Scientist: The target is a DUF4440 domain-containing protein from Clostridium: MLEKTILNLEKQLLDPVVRKTPEKLREFLSEDFIEFCSSGTIYRYNPNDTFFEENVSFKIMNFTCAELTEGYALATYKVDKIYEKENTIKSSIRSSIWKLIDSKWKMIFHQGTLIK

The starting nanobody, numbered sequentially along its chain, is: ELQLVESGGGLVQAGGSLTVSCAASGDLSNAEKAGWSRQAPGKERELVAEIKNSGTTNYADTVKGRFTISRDNAKNTLYLQMNSLKPEDTAMYYCAALLTFLGSSTIHWGQGTQVTVSG

Predicted starting complex, target first:
């Protein structure tokens, strides 16, 4: 139940239409959302930002989800980022923390680590 | 949407110096890296200098030792100090910043500032 719910939200965040649309992104991300990027950069959410990259797709693998406490979920998974034109793949392992806010799950934290 | 606005371009004599600036509308510390590229008439845009969030810099061979990139995060401003300018440095200079978020990378460009080196 929780695992399927959170997996579906993670998949929706990878949808290009969601990533292009600030209003849709705000439905998934908390106002205080922070990401520790694979590069070591800390991204602090700006609600007017959009993040679309042409000719890429993502594949989620090895998805697990645990409820840490009531209203808090930890998701961990592997992502293959597929560069469609070059037919190359960059892989990473990811973690996300989701919080139940006003009856909706929102991501409050994300971290990616490149698999080299 | 992150906006980048360059300024400080102009006409300068060969051997002279010039600093160009790039003001960002948002938090430049969110950027994985930022930098300057240039495009001369009839040529392709080329990377001139970049600075990563770590502070690590990289320069094109043609400008090493003459140009210095720096960033002031408090002012959300990126700088390029250009010394010992040559006519070959004449180009439109563009500021750029790379943001990465949930696995996607997006490069944001400014509109450019013209640098013309005469003599």

Colleague: All structures and changes in binding here are computed predictions, with no measurement to confirm them.

Scientist: The first candidate has valine in place of Thr106, a binder CDR3 residue that hydrogen-bonds to the backbone of target Phe52. What happens?

Colleague: It ranks far worse than the start, and no reliable bound arrangement emerges. Valine has nearly threonine's shape but lacks its hydroxyl, which suggests that the hydrogen bond matters.

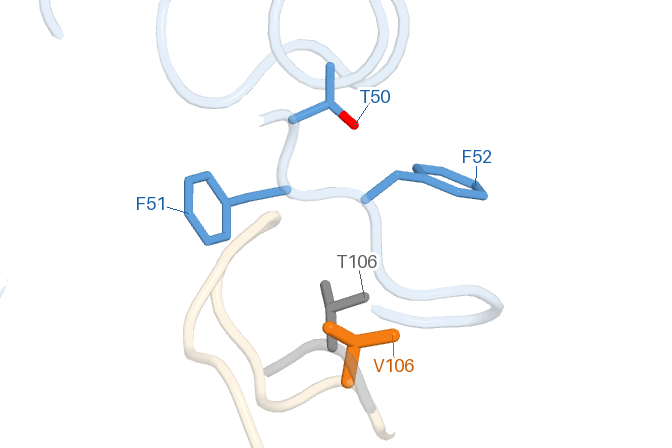
Valine (orange) in place of binder Thr106 (gray), overlaid on the earlier pose, with target Thr50, Phe51 and Phe52 in blue. These views use one predicted model apiece and draw its polar contacts as dashes; a bond that most other predictions lack is treated as absent in the text.

Scientist: What about histidine in place of Glu32 in CDR1, with asparagine in place of Ser104 in CDR3? The glutamate rests against target Ser39, and the serine hydrogen-bonds to target Arg19.

Colleague: Predicted affinity is lower than for the start. Both interactions survive, and Asn104 also lies against target Arg19, Glu53 and Phe58, so the contacts don't explain the decline.

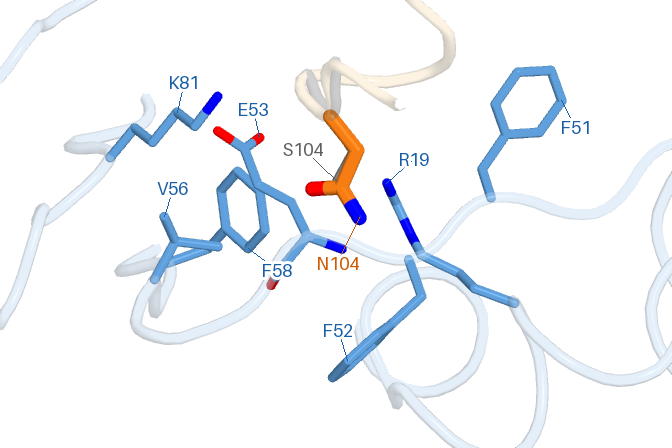
Asparagine in place of binder Ser104, near target Arg19, Glu53 and Phe58.

Scientist: Asn30 in CDR1 touches target Tyr43 and hydrogen-bonds to the backbone of target Arg44, while the backbone of binder Ser105 bonds to target Glu53. Suppose we have phenylalanine in place of Asn30 and arginine in place of Ser105?

Colleague: That pair is strongly disfavored by the calculation, which cannot place the binder with confidence. Phenylalanine's side chain cannot replace asparagine's hydrogen bond, though the long, charged arginine may also contribute.

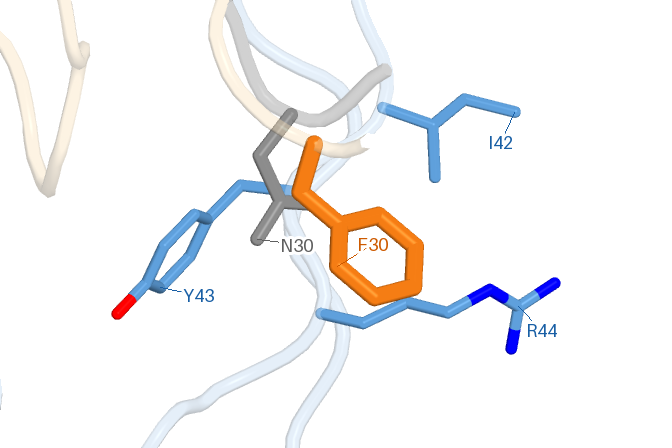
Phenylalanine in place of binder Asn30, beside target Ile42, Tyr43 and Arg44.

Scientist: Next is isoleucine in place of Glu32, beside target Ser39, with lysine in place of Leu102. That CDR3 leucine sits against target Leu13 and His110, and its backbone bonds to target Arg19 and Glu35.

Colleague: The mutations are predicted to destabilize the complex greatly, leaving no dependable model of it. Burying a charge in leucine's largely nonpolar site is a plausible cause, but I can't separate that from the change at position 32.

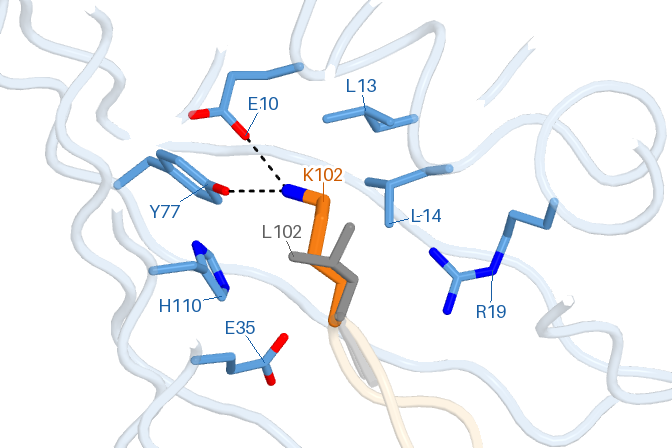
Lysine in place of binder Leu102, among target Leu13, Arg19, Glu35 and His110.

Scientist: And lysine in place of Leu99 alone, where CDR3 leans on target Phe51?

Colleague: It ranks worse, so the start remains the best design so far. Lys99 forms a salt bridge with target Asp49 but gives up the Phe51 contact. The charge pair probably doesn't repay the loss of nonpolar packing on the ring.

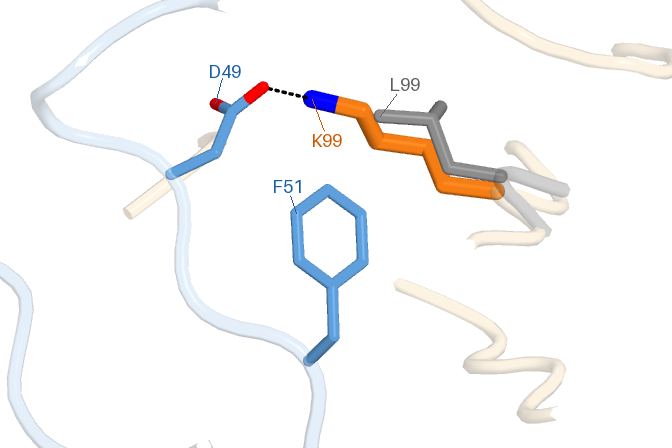
Lysine in place of binder Leu99, with target Asp49 and Phe51.

Scientist: Thr100 in CDR3 only grazes target Cys37 and Tyr43. How does isoleucine in place of Thr100 fare?

Colleague: It is predicted to be beneficial and is carried forward. Ile100 settles against Cys37, where a larger, nonpolar side chain likely fills the space better. Binder Glu32 also trades simple contact with target Ser39 for hydrogen bonds to Ser39 and Thr41.

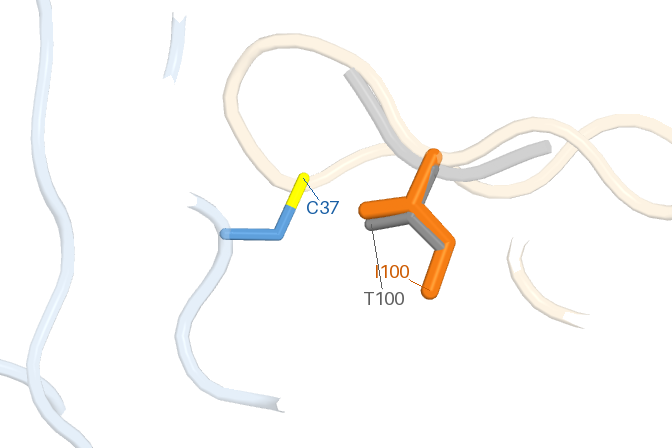
Isoleucine in place of binder Thr100, next to target Cys37.

Scientist: On that background, take aspartate in place of Asn53 and threonine in place of Leu102. Asn53 in CDR2 touches target Thr41. Leu102 now meets target Met107 as well as Leu13 and His110, and keeps its backbone bonds.

Colleague: Predicted affinity is far lower, and the binder's position becomes uncertain. Threonine may be too short and polar for the leucine's pocket, and aspartate adds a charge beside Thr41. Either could be responsible.

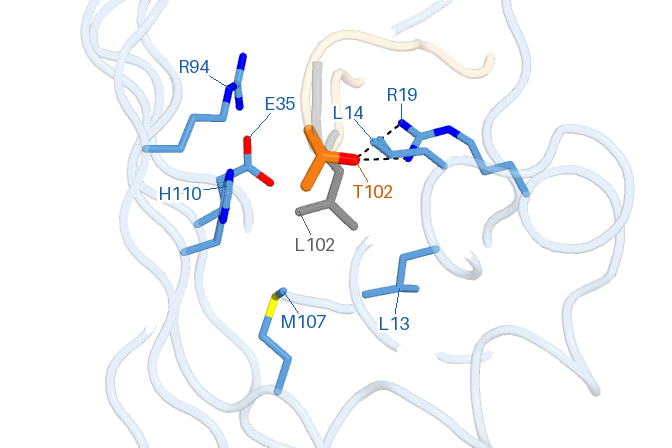
Threonine in place of binder Leu102, among target Leu13, Met107 and His110.

Scientist: What does leucine in place of Asn30 do by itself, at the contact with target Tyr43 and the Arg44 backbone?

Colleague: This candidate ranks far worse than the best design so far and has no trustworthy docked structure. Leucine is close to asparagine in size, so the missing amide and its hydrogen bond are the likely reason.

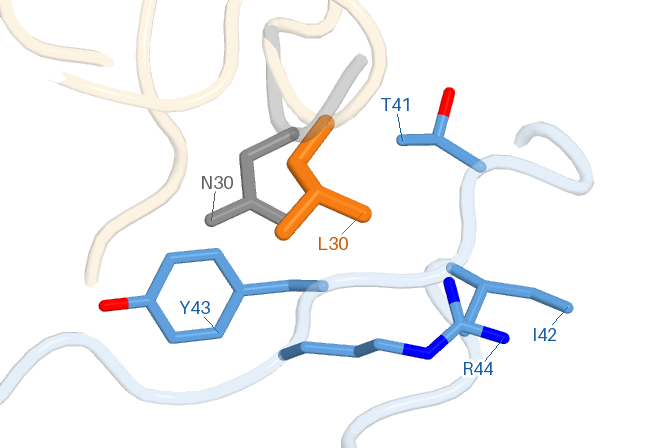
Leucine in place of binder Asn30, overlaid on the earlier pose beside target Tyr43 and Arg44.

Scientist: And threonine in place of Asn30, facing those same target residues?

Colleague: It is predicted to be strongly deleterious, again with no settled binding mode. Polarity alone seems insufficient. The shorter, branched threonine may not reach the backbone as the amide does.

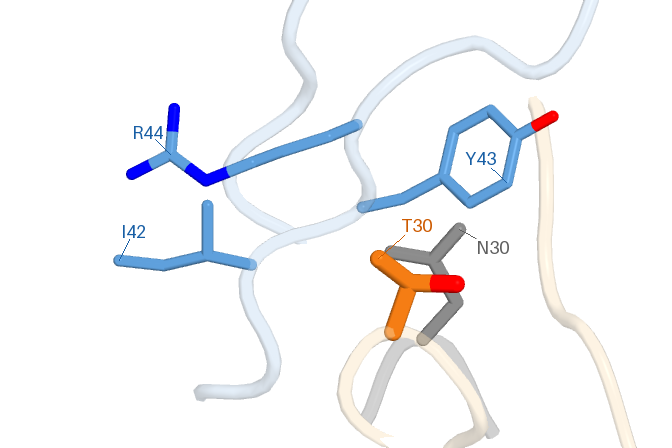
Threonine in place of binder Asn30, with target Ile42, Tyr43 and Arg44.

Scientist: Now aspartate in place of Asn53, by target Thr41, comes with leucine in place of Gly103. The backbone of that CDR3 glycine hydrogen-bonds to target Lys81.

Colleague: The calculation heavily disfavors the pair and gives no convincing complex. Leucine might crowd the site or distort a turn that needs glycine. However, both candidates containing Asp53 fare badly, so I can't single out position 103.

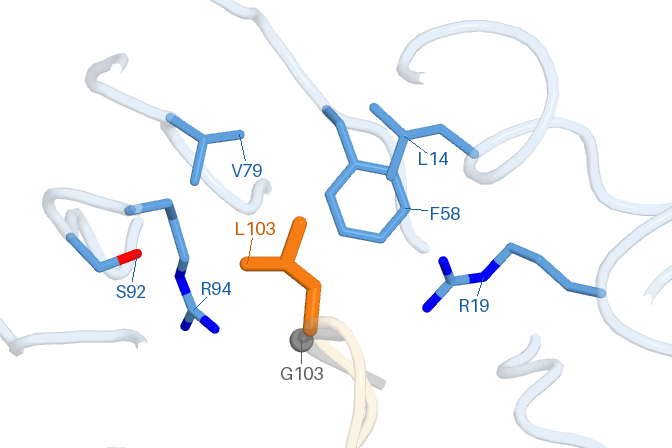
Leucine in place of binder Gly103, near target Leu14, Arg19, Phe58 and Arg94.

Scientist: Consider leucine in place of Phe101 and methionine in place of Leu102. The CDR3 phenylalanine nestles among target Leu25, Leu29, Phe33, Tyr43 and Phe51, while Leu102 meets target Leu13, Met107 and His110.

Colleague: Together they are predicted to destabilize the complex. Met102 retains leucine's contacts, backbone bonds included, but Leu101 no longer reaches Leu25 or Leu29. An underfilled pocket at position 101 is a reasonable guess, though the pair doesn't isolate it.

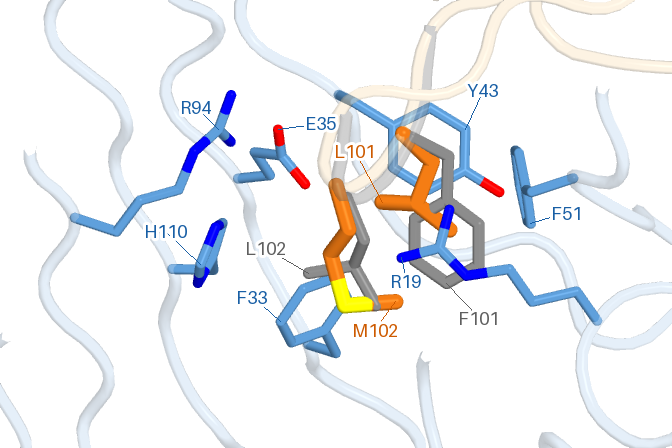
Leucine in place of binder Phe101 and methionine in place of Leu102, with target Phe33, Tyr43, Phe51 and His110.

Scientist: Back at the binder's contact with target Phe51, what about aspartate in place of Leu99?

Colleague: Predicted affinity is much lower, and no bound geometry is reliable. Aspartate offers the ring little nonpolar surface and may repel target Asp49. That would fit the milder loss with lysine, which can pair with Asp49.

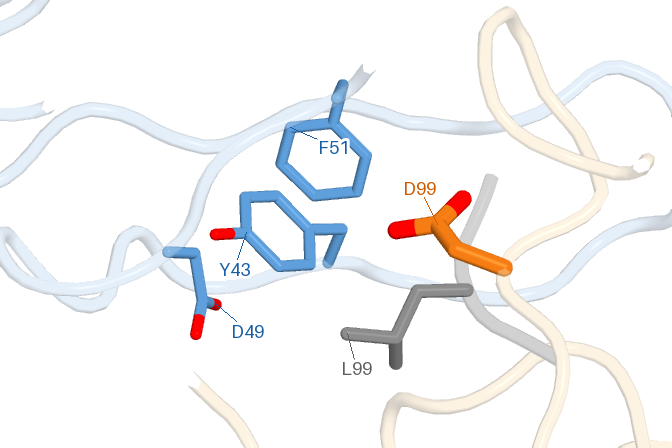
Aspartate in place of binder Leu99, overlaid on the earlier pose near target Tyr43, Asp49 and Phe51.

Scientist: How about serine in place of Thr106, at the hydrogen bond to the target's Phe52 backbone?

Colleague: It ranks better, so the best design so far now carries Ile100 and Ser106. Serine keeps the bond and also touches target Phe51, while binder Phe101 gains contact with target Arg19 and loses it with Tyr43. Taken with the valine result, this suggests that the hydroxyl is the useful part and fits more easily without threonine's methyl group.

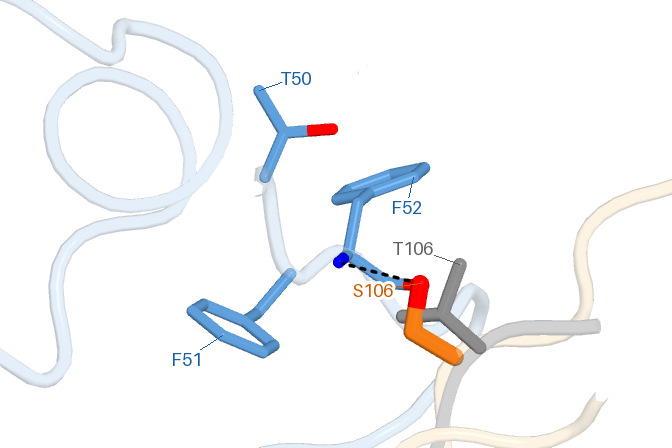
Serine in place of binder Thr106, beside target Thr50, Phe51 and Phe52.

Scientist: Ala34 in CDR1 has no lasting contact with the target. What follows from methionine in place of Ala34?

Colleague: The mutation is predicted to be deleterious. Methionine makes no consistent target contact either, and binder Asn53 loses touch with target Thr41. The added bulk may shift the neighboring binder loops.

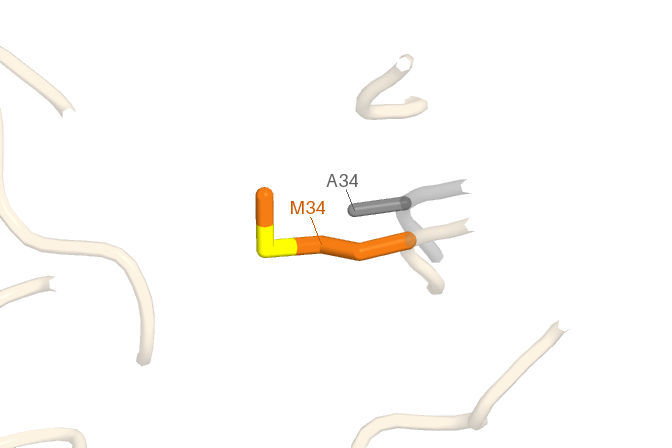
Methionine in place of binder Ala34, with no target residue close enough to be drawn.

Scientist: Another candidate has lysine in place of Asn30 and methionine in place of Ile100. Asn30 lies against target Tyr43 and Arg44, bonding to the latter's backbone, and Ile100 rests on target Cys37.

Colleague: It ranks far worse, with no clear placement on the target. Losing Asn30 could be enough, judging by the single mutations there, and lysine brings a positive charge near Arg44. The effect of Met100 remains unknown.

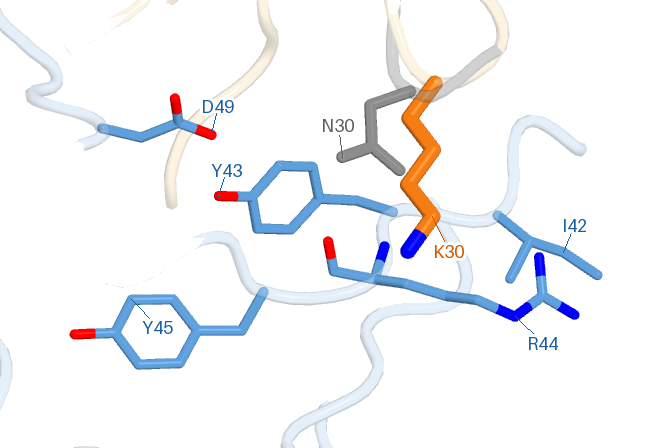
Lysine in place of binder Asn30, overlaid on the earlier pose near target Tyr43, Arg44 and Asp49.

Scientist: What of methionine in place of Leu102 with isoleucine in place of Ser104? The leucine still touches target Leu13, Met107 and His110, with backbone bonds to Arg19 and Glu35, and the serine bonds to Arg19.

Colleague: This pair is predicted to stabilize the complex, and both mutations are kept. Met102 holds the same pocket and also reaches target Leu14, while Ile104 lies against target Arg19, Phe51 and Phe58. The Glu35 bond stays, but binder positions 101, 102 and 104 stop hydrogen-bonding to Arg19, and Phe101 no longer rests on it. Broader nonpolar contact seems to outweigh those losses, though neither mutation can take the credit alone.

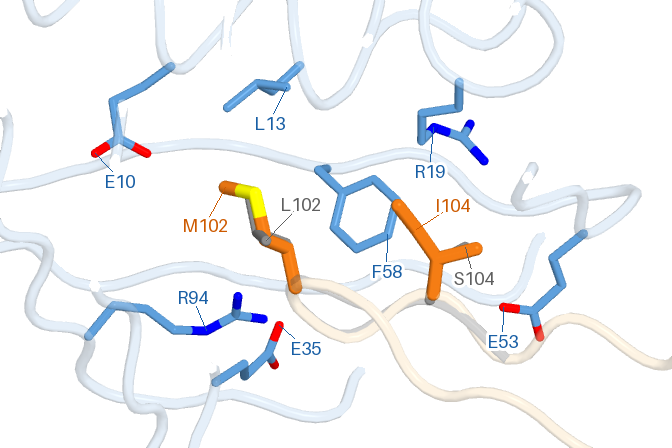
Methionine in place of binder Leu102 and isoleucine in place of Ser104, with target Leu13, Arg19, Glu35 and Phe58.

Scientist: And methionine in place of Phe101, whose ring now sits among target Leu25, Leu29, Phe33 and Phe51?

Colleague: It is disfavored by the calculation. Met101 gains contact with target Tyr43 and a backbone bond to target Arg19, but misses Leu25. Binder Ile100 also leaves target Cys37, and binder His108 loses its bond to the backbone of target Thr50. The rigid ring probably fills the pocket and braces CDR3 better than a flexible chain.

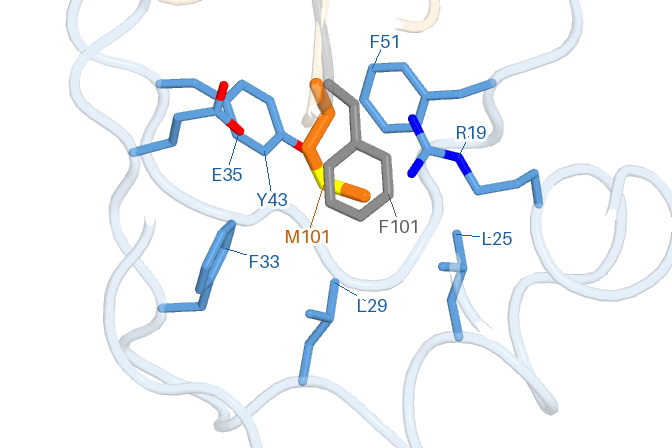
Methionine in place of binder Phe101, among target Leu25, Leu29, Phe33, Tyr43 and Phe51.

Scientist: Which design ranks best overall?

Colleague: The one with Ile100, Met102, Ile104 and Ser106, which ranks far better than the start and has a confidently predicted interface: ELQLVESGGGLVQAGGSLTVSCAASGDLSNAEKAGWSRQAPGKERELVAEIKNSGTTNYADTVKGRFTISRDNAKNTLYLQMNSLKPEDTAMYYCAALLIFMGISSIHWGQGTQVTVSG

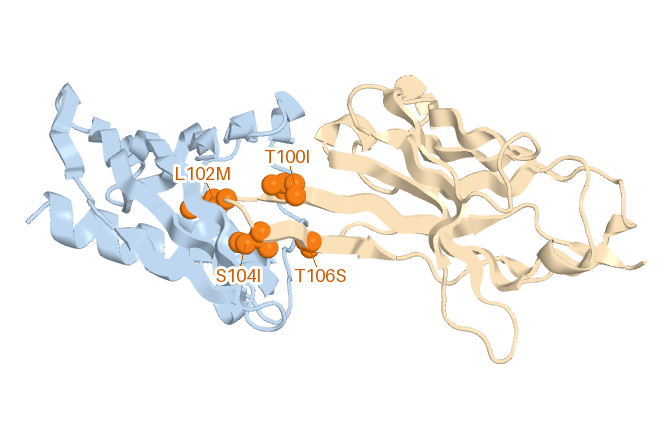
The whole final complex, with the target pale blue, the binder pale orange and side chains that differ from the start as orange spheres.

Scientist: So what does this target want from a binder?

Colleague: The predictions favor a largely nonpolar CDR3. They put Leu99 on target Phe51, Ile100 on target Cys37, and the aromatic Phe101 among target Leu25, Leu29, Phe33 and Phe51. Met102 and Ile104 are favored as a pair, the first against target Leu13, Leu14, Met107 and His110, the second against target Arg19, Phe51 and Phe58.

They also favor precise hydrogen bonds to the target's backbone, from the amide of binder Asn30 to Arg44 and from a small hydroxyl side chain at binder position 106 to Phe52. The binder's Glu32, Asn53, Gly103 and Ser105 are sensible to keep, though the evidence comes only from paired mutations.

In the binder, the predictions argue against either charge at position 99, a leucine or methionine at 101, extra bulk at 34, replacing Asn30 or removing the hydroxyl at 106. More tentatively, they also argue against charged or short polar side chains at 102.